The surface this nanobody covers lies near the N terminus of its target, a bacterial deoxyuridine 5'-triphosphate nucleotidohydrolase, and consists mostly of loops, with a short stretch of strand. All structures and binding outcomes here are computed rather than measured.

Target sequence: MQRRLIQARIVNPLLGTDAIPLPDYATGGSAALDLRACLEAPVTLAPGERLPVPTGLALNMMDPGLVAIVASRSGLSLKHGIRVAQGIGVIDADYHGEIKVLLANDGGAPYAIQPGERIAQLLFQPVVQVGLHLVGAFDTATERGEGGFGSTGRH

Starting nanobody: ELQLVESGGGLVQAGGSLTVSCAASGFTFSKRWMGWSRQAPGKERELVAMISTRGNTAYADTVEGRFTISRDNAKNTLYLQMNSLKPEDTAMYYCVALRPGKAERNLDGLFYWGQGTQVTVSG

Backbone model:
Amino acid sequence: MQRRLIQARIVNPLLGTDAIPLPDYATGGSAALDLRACLEAPVTLAPGERLPVPTGLALNMMDPGLVAIVASRSGLSLKHGIRVAQGIGVIDADYHGEIKVLLANDGGAPYAIQPGERIAQLLFQPVVQVGLHLVGAFDTATERGEGGFGSTGRH
Amino acid sequence: ELQLVESGGGLVQAGGSLTVSCAASGFTFSKRWMGWSRQAPGKERELVAMISTRGNTAYADTVEGRFTISRDNAKNTLYLQMNSLKPEDTAMYYCVALRPGKAERNLDGLFYWGQGTQVTVSG
Repeated sequence: MQRRLIQARIVNPLLGTDAIPLPDYATGGSAALDLRACLEAPVTLAPGERLPVPTGLALNMMDPGLVAIVASRSGLSLKHGIRVAQGIGVIDADYHGEIKVLLANDGGAPYAIQPGERIAQLLFQPVVQVGLHLVGAFDTATERGEGGFGSTGRH
Repeated sequence: ELQLVESGGGLVQAGGSLTVSCAASGFTFSKRWMGWSRQAPGKERELVAMISTRGNTAYADTVEGRFTISRDNAKNTLYLQMNSLKPEDTAMYYCVALRPGKAERNLDGLFYWGQGTQVTVSG
């Protein structure tokens, strides 16, 4: 499968150096690009703290049917409790500003974020925009109905 | 000094194929993101293909499925194989190399550019 070009800007000259390489796919089967901390010096994230970490990268997807998603790295979360604070970052197709990763420390110890460290991953996904057709009631019932959180097949 | 010298352009009939190449010197080729850009008459420059240092390739929507970028790091050479050519592919084709992430990323843009090779698709 061939990869699609999208527009990107380097908004910090540290990005694209040997110390902080451009995001790339690690293998032919990788789902996401690695996002790295675009920092001049280490920054410590205390337990319970949140910090927007710059990446030096901005995007213009030019396609409202495409979304970029920032996700945690599993190893960083497992070993140190470092995660993307809001669960995932959603980068809209028309957001042209620097991508910053909002990191949270759910671990028990301070964590020093190093320049060039892989702090998150960036994946691209097709997305559908919808219009809301407002109705008073739905035309058909479903087994789920208006239930949630395990309503089907459970009492 | 960095040099990018394109060759292999020419006249080709619609539906035909052509390979252009770029001889690179003056930098560590294997450590540089490379690509092809084109400029048709009266149009803005368009990046059509990129290849990373790991060999990962990406293509513009306008050429996906018809073009293949490749690199030979032993020969410091970048290639673009163009198949199923259409008259709208007529353009000057430029080899590009990503600039290092220092002062060179100011008003001059992100790439070093070659002088280009002309591809003309007739019919």

Numbering runs sequentially along each chain, without an antibody scheme, and residues belong to the binder unless marked as the target's. Each design is made from, and ranked against, the best so far, called the incumbent.

## Positions 56, 57 and 102

How is Asn56→Arg + Thr57→Asn + Lys102→Tyr expected to bind relative to the start?

Result: Likely far worse. Asn56 in CDR2 hydrogen-bonds to target Arg3, Asp24 and the Tyr25 backbone, while the other two residues only graze the target. Losing those bonds may matter, but the mutations come together and no reliable complex emerges.

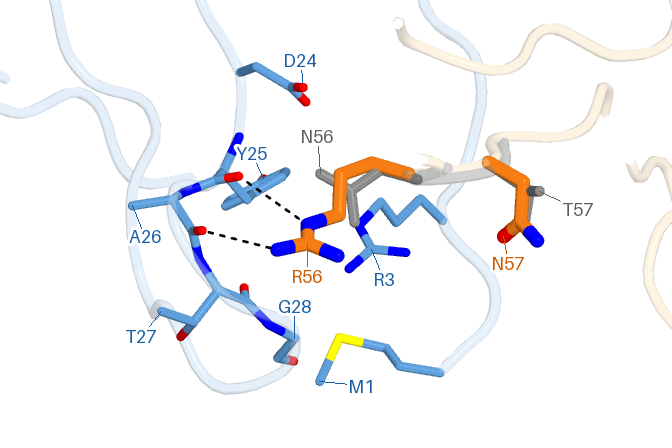
Asn56→Arg + Thr57→Asn near target Arg3, Asp24 and Tyr25, with old side chains gray, new ones orange and target residues blue. These views use one predicted model apiece and draw its polar contacts as dashes; only those that persist from model to model count as bonds in the text.

## Position 33

Would Trp33→Tyr bind more weakly or more strongly than the incumbent?

Result: Much more weakly, the prediction says. Trp33 in CDR1 rests against target Leu22 and Asp24. Tyrosine's smaller ring may cover this patch poorly, though its placement is too uncertain to tell.

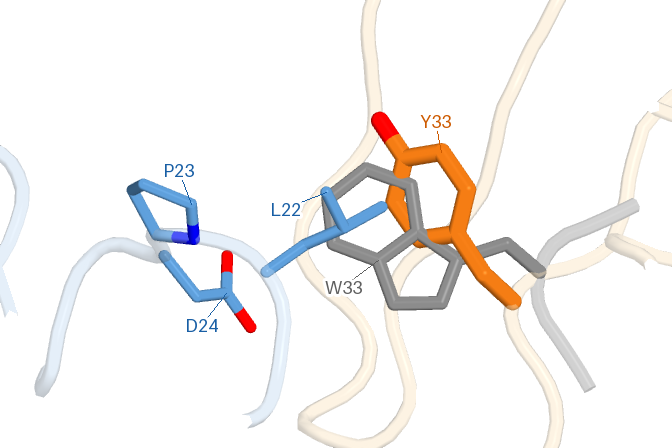
Trp33→Tyr beside target Leu22, Pro23 and Asp24.

## Position 57

Does Thr57→Pro tend to improve or spoil binding?

Result: It improves predicted binding and becomes the incumbent. Either residue only brushes target Arg3. Elsewhere, Arg54 no longer sits near the like-charged target Arg36, and Asn56 loses its hydrogen bond to target Arg3. Proline may help by stiffening CDR2.

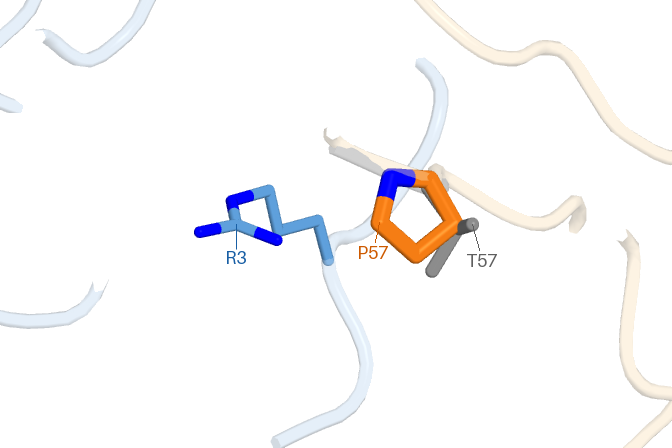
Thr57→Pro beside target Arg3.

## Position 58

Does Ala58→Trp improve affinity?

Result: No, predicted affinity drops sharply. Ala58 in CDR2 nestles against target Arg3 and Leu5. The variant finds no dependable binding position, suggesting there is too little room for a large ring.

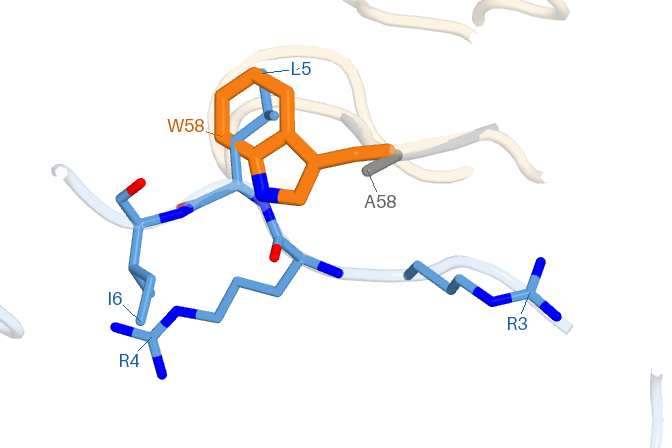
Ala58→Trp laid onto the earlier design's pose, near target Arg3 through Ile6.

## Positions 56, 103 and 105

What happens to binding with Asn56→Arg + Ala103→Arg + Arg105→Leu?

Result: It is predicted to fall steeply. Arg56 loses asparagine's hydrogen bond to target Asp24 and brings positive charge near target Arg3. In CDR3, Arg103 bonds to the target's Leu15 backbone, while Leu105 takes over alanine's packing against target Ile10 through Pro13. Repulsion at 56 is one possible cause.

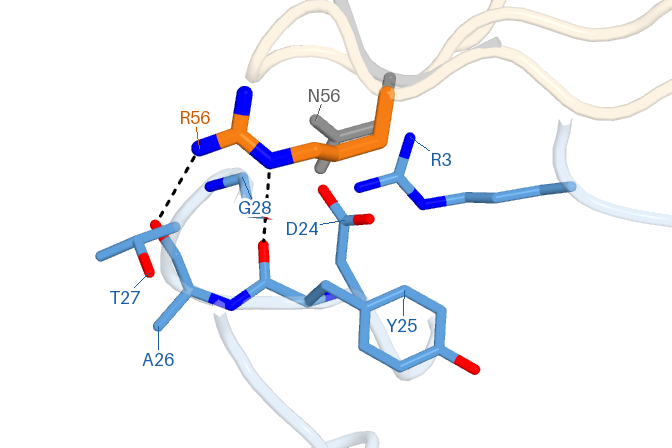
Asn56→Arg near target Arg3 and Asp24 through Gly28.

## Positions 54, 56 and 105

How does Arg54→Ile + Asn56→Trp + Arg105→Gln alter the interaction?

Result: The modelled interaction is diminished. Ile54 gives up arginine's hydrogen bond to the target's Ala26 backbone, Trp56 packs broadly but loses the bond to target Asp24, and Gln105 makes no lasting contact. Added bulk apparently cannot replace these polar contacts.

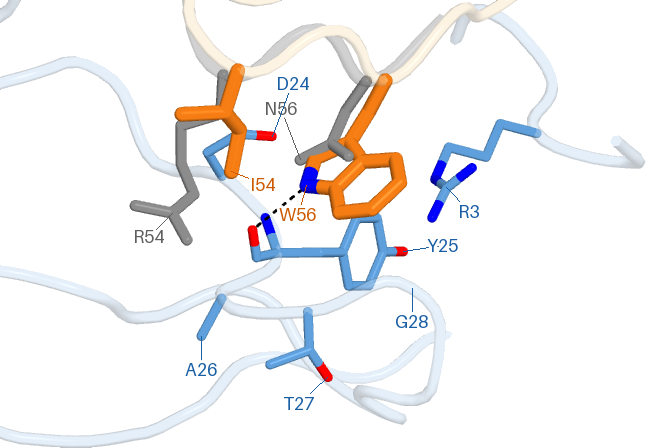
Arg54→Ile + Asn56→Trp near target Arg3 and Asp24 through Gly28.

## Position 54

How should Arg54→Lys compare with the incumbent?

Result: Predicted binding is comparable, and the incumbent stays. Lysine keeps the charge but loses this CDR2 arginine's packing and hydrogen bond with target Ala26, so those contacts seem dispensable.

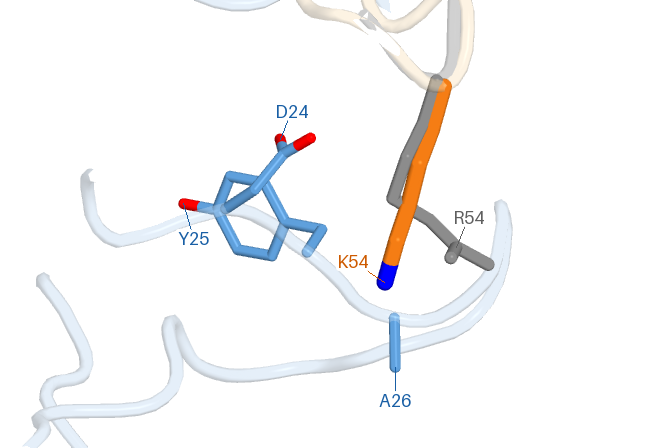
Arg54→Lys beside target Asp24, Tyr25 and Ala26.

## Position 58 again

Would Ala58→Asp make binding weaker or stronger?

Result: Far weaker, by prediction. Alanine's fit against target Arg3 and Leu5 gives way to no trustworthy complex. Since tryptophan also fails, tight space is a plausible explanation, perhaps compounded here by charge beside leucine.

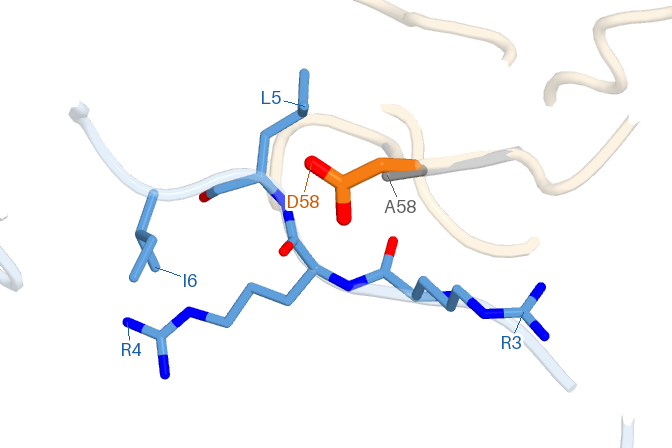
Ala58→Asp laid onto the earlier design's pose, near target Arg3 through Ile6.

## Position 103

Does Ala103→Val help or harm binding?

Result: It is predicted to help, and joins Pro57 in the incumbent. Alanine lies against target Ile10 through Pro13; valine keeps all but the Ile10 contact. Its branched, nonpolar side chain may fit more snugly, although it gains no new partner.

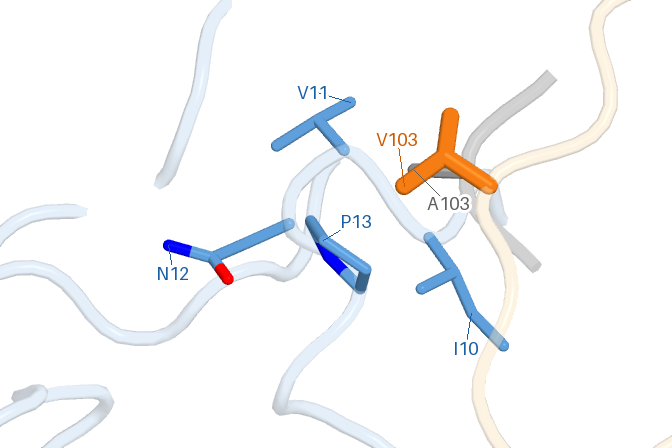
Ala103→Val beside target Ile10 through Pro13.

## Positions 59, 102 and 108

Does Tyr59→Asp + Lys102→Arg + Asp108→Leu raise affinity?

Result: Yes, predicted affinity improves, and all three carry forward. In CDR2, Asp59 replaces tyrosine's packing against target Gln2 with a hydrogen bond, keeping the backbone bonds to target Arg3 and Leu5. Asn56 regains its bond to target Arg3. In CDR3, Arg102 only skims the target and position 108 stays unengaged. The new bonds may explain the gain, but no mutation is tested alone.

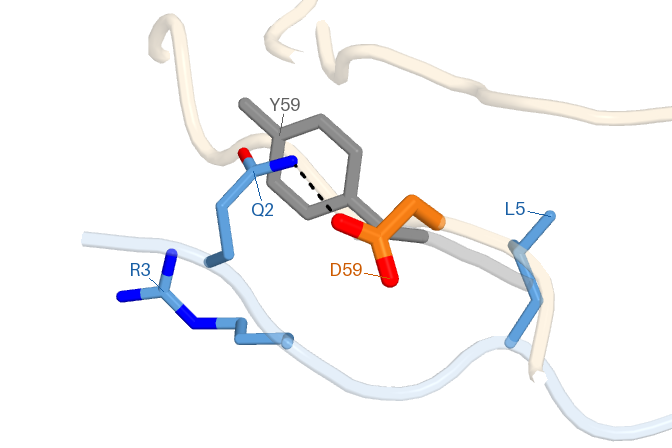
Tyr59→Asp beside target Gln2, Arg3 and Leu5.

## Position 101

What happens to binding with Gly101→Thr?

Result: It is expected to go down. Gly101 in CDR3 lightly touches target Pro13 and Thr17, whereas threonine holds no contact. The loop may need glycine's flexibility or small size.

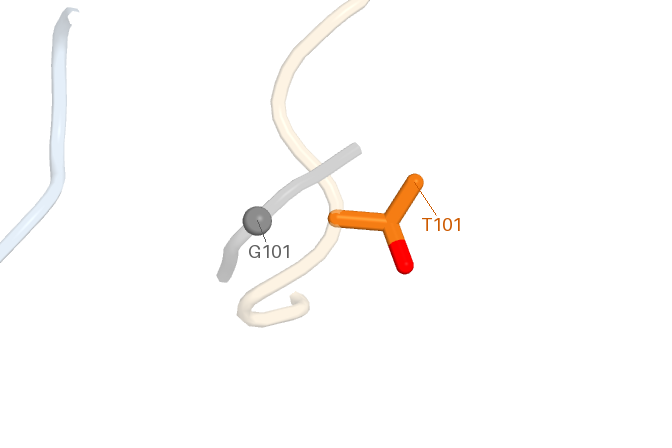
Gly101→Thr, with the old binder laid onto the new pose and no target residue close enough to draw.

## Position 103 again

How does Val103→Glu change the interaction?

Result: The computed interaction weakens. Glutamate still meets target Val11 and Pro13 but loses valine's packing against target Asn12. A charged group probably suits this largely nonpolar patch less well.

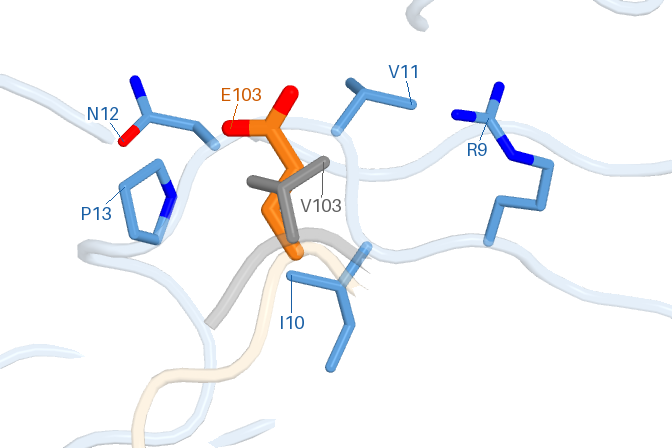
Val103→Glu near target Arg9 through Pro13.

## Position 33 again

How is Trp33→Phe expected to bind relative to the incumbent?

Result: Likely worse. Phenylalanine keeps the contact with target Leu22 but loses that with target Asp24. Taken with the tyrosine variant, this suggests that spanning both takes tryptophan's double ring.

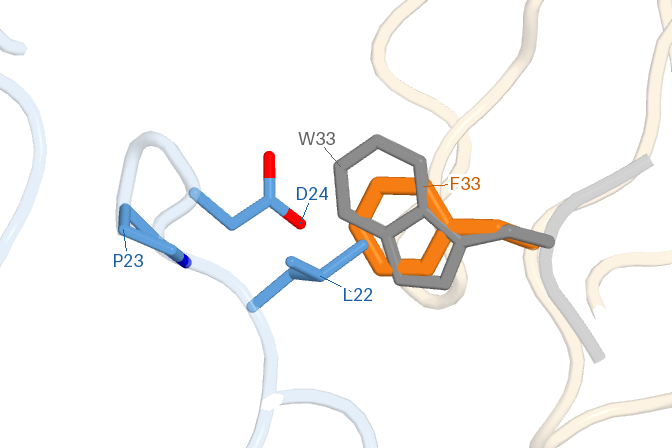
Trp33→Phe beside target Leu22, Pro23 and Asp24.

## Position 101 again

Would Gly101→Tyr bind more weakly or more strongly?

Result: Much more weakly, as modelled. Glycine's light contacts with target Pro13 and Thr17 vanish, and tyrosine establishes none. As with threonine, a side chain may distort the loop.

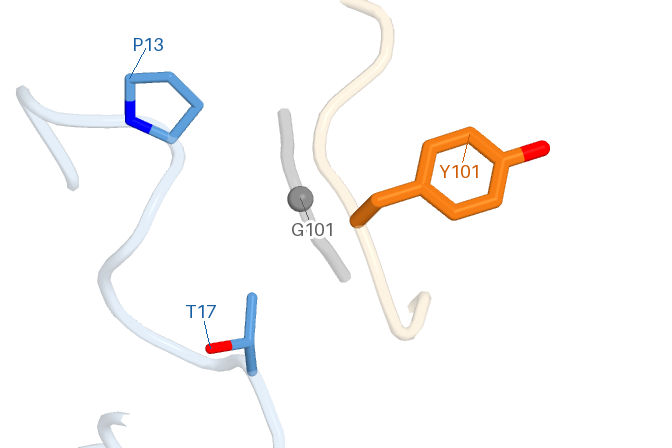
Gly101→Tyr near target Pro13 and Thr17.

## Positions 59, 103 and 105

Does Asp59→Tyr + Val103→Leu + Arg105→Ile improve or spoil binding?

Result: It worsens predicted binding. Tyr59 loses the hydrogen bond to target Gln2, and Leu103 trades target Pro13 for Ile10. Ile105 removes a positive charge near target Arg9, but any relief appears insufficient. Their separate effects are unresolved.

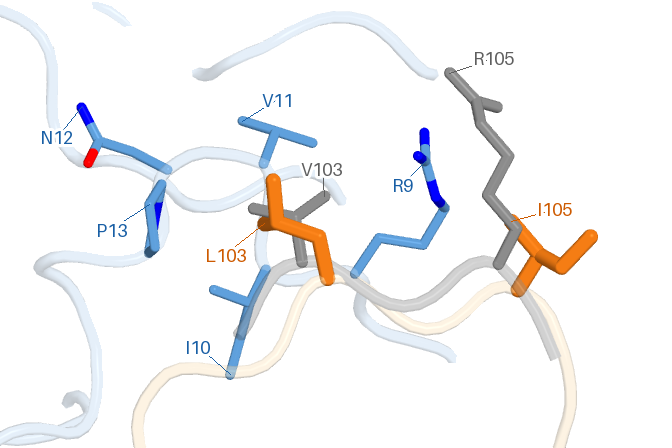
Val103→Leu + Arg105→Ile near target Arg9 through Pro13.

## Position 57 again

Does Pro57→Tyr improve affinity?

Result: No, predicted affinity drops. In the incumbent, Pro57 now lies against target Gln2 and shares a backbone hydrogen bond with target Arg3; tyrosine does neither. Leu47 and Met50 also lose their packing with target Leu5, and Ala58 with target Arg3, suggesting that proline helps seat this whole region.

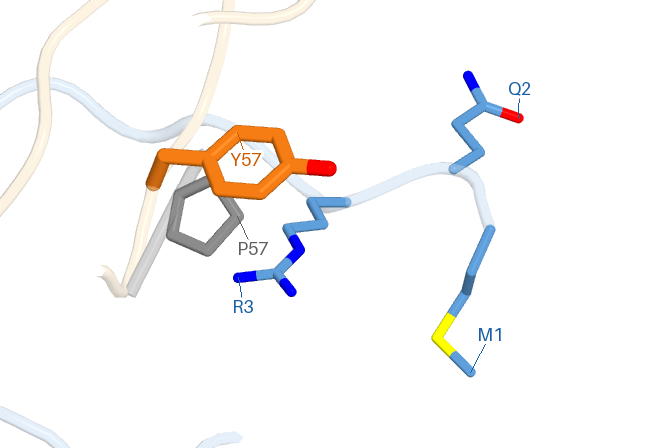
Pro57→Tyr beside target Met1, Gln2 and Arg3.

## Positions 98, 100 and 103

What happens to binding with Leu98→Asp + Pro100→Leu + Val103→Lys?

Result: It is predicted to fall greatly. CDR3 positions 98 and 100 remain marginal contacts, while Lys103 loses valine's hold on target Val11, Asn12 and Pro13. That loss or an altered loop shape may outweigh Arg54's added bond to the target's Tyr25 backbone.

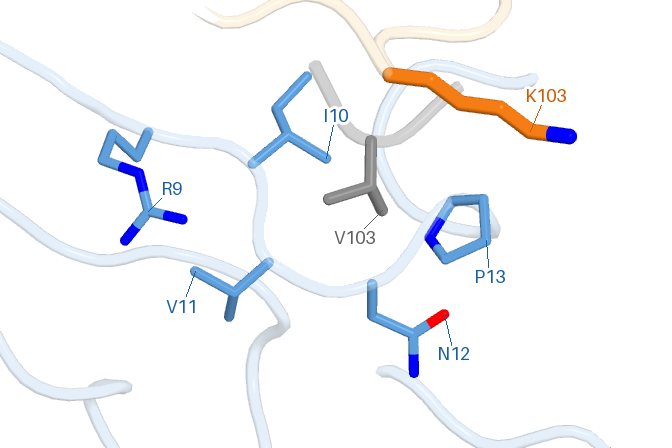
Val103→Lys near target Arg9 through Pro13.

## What the predictions favor

The best design carries Thr57→Pro + Tyr59→Asp + Lys102→Arg + Ala103→Val + Asp108→Leu. It ranks far above the start, with a confidently predicted interface.

Final sequence: ELQLVESGGGLVQAGGSLTVSCAASGFTFSKRWMGWSRQAPGKERELVAMISTRGNPADADTVEGRFTISRDNAKNTLYLQMNSLKPEDTAMYYCVALRPGRVERNLLGLFYWGQGTQVTVSG

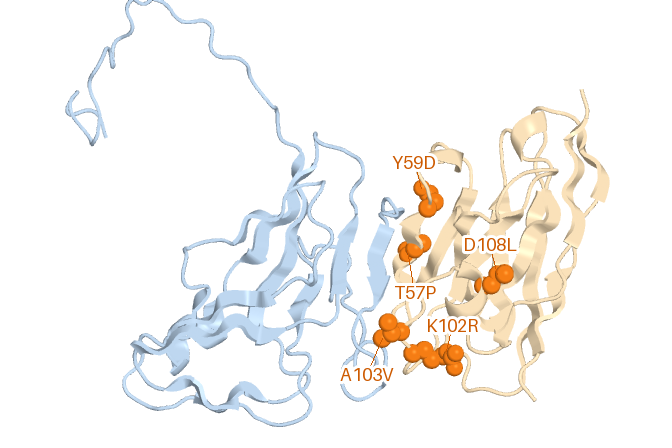
The final complex, with the target pale blue, the binder pale orange and side chains that differ from the start as orange spheres.

Along target Gln2 through Leu5, the predictions favor backbone pairing with CDR2, supported by rigid Pro57 and small Ala58. Asp59 adds a hydrogen bond, though its own benefit is not isolated. Leu47 and Met50 cover target Leu5, and framework Asp61 forms a salt bridge with target Arg4.

Around target Leu22 through Tyr25, they favor the broad ring of Trp33 and compact hydrogen-bonding side chains, as in Asn56 and the unvaried Ser52. Position 54 accepts arginine or lysine. Against target Val11 through Pro13, they favor modest, nonpolar Val103, with glycine kept at 101.

The changes to avoid are smaller rings at 33, tyrosine at 57, bulk or negative charge at 58, side chains at 101 and charge at 103. Large residues at 56 also look unfavorable, although they appear only alongside other mutations.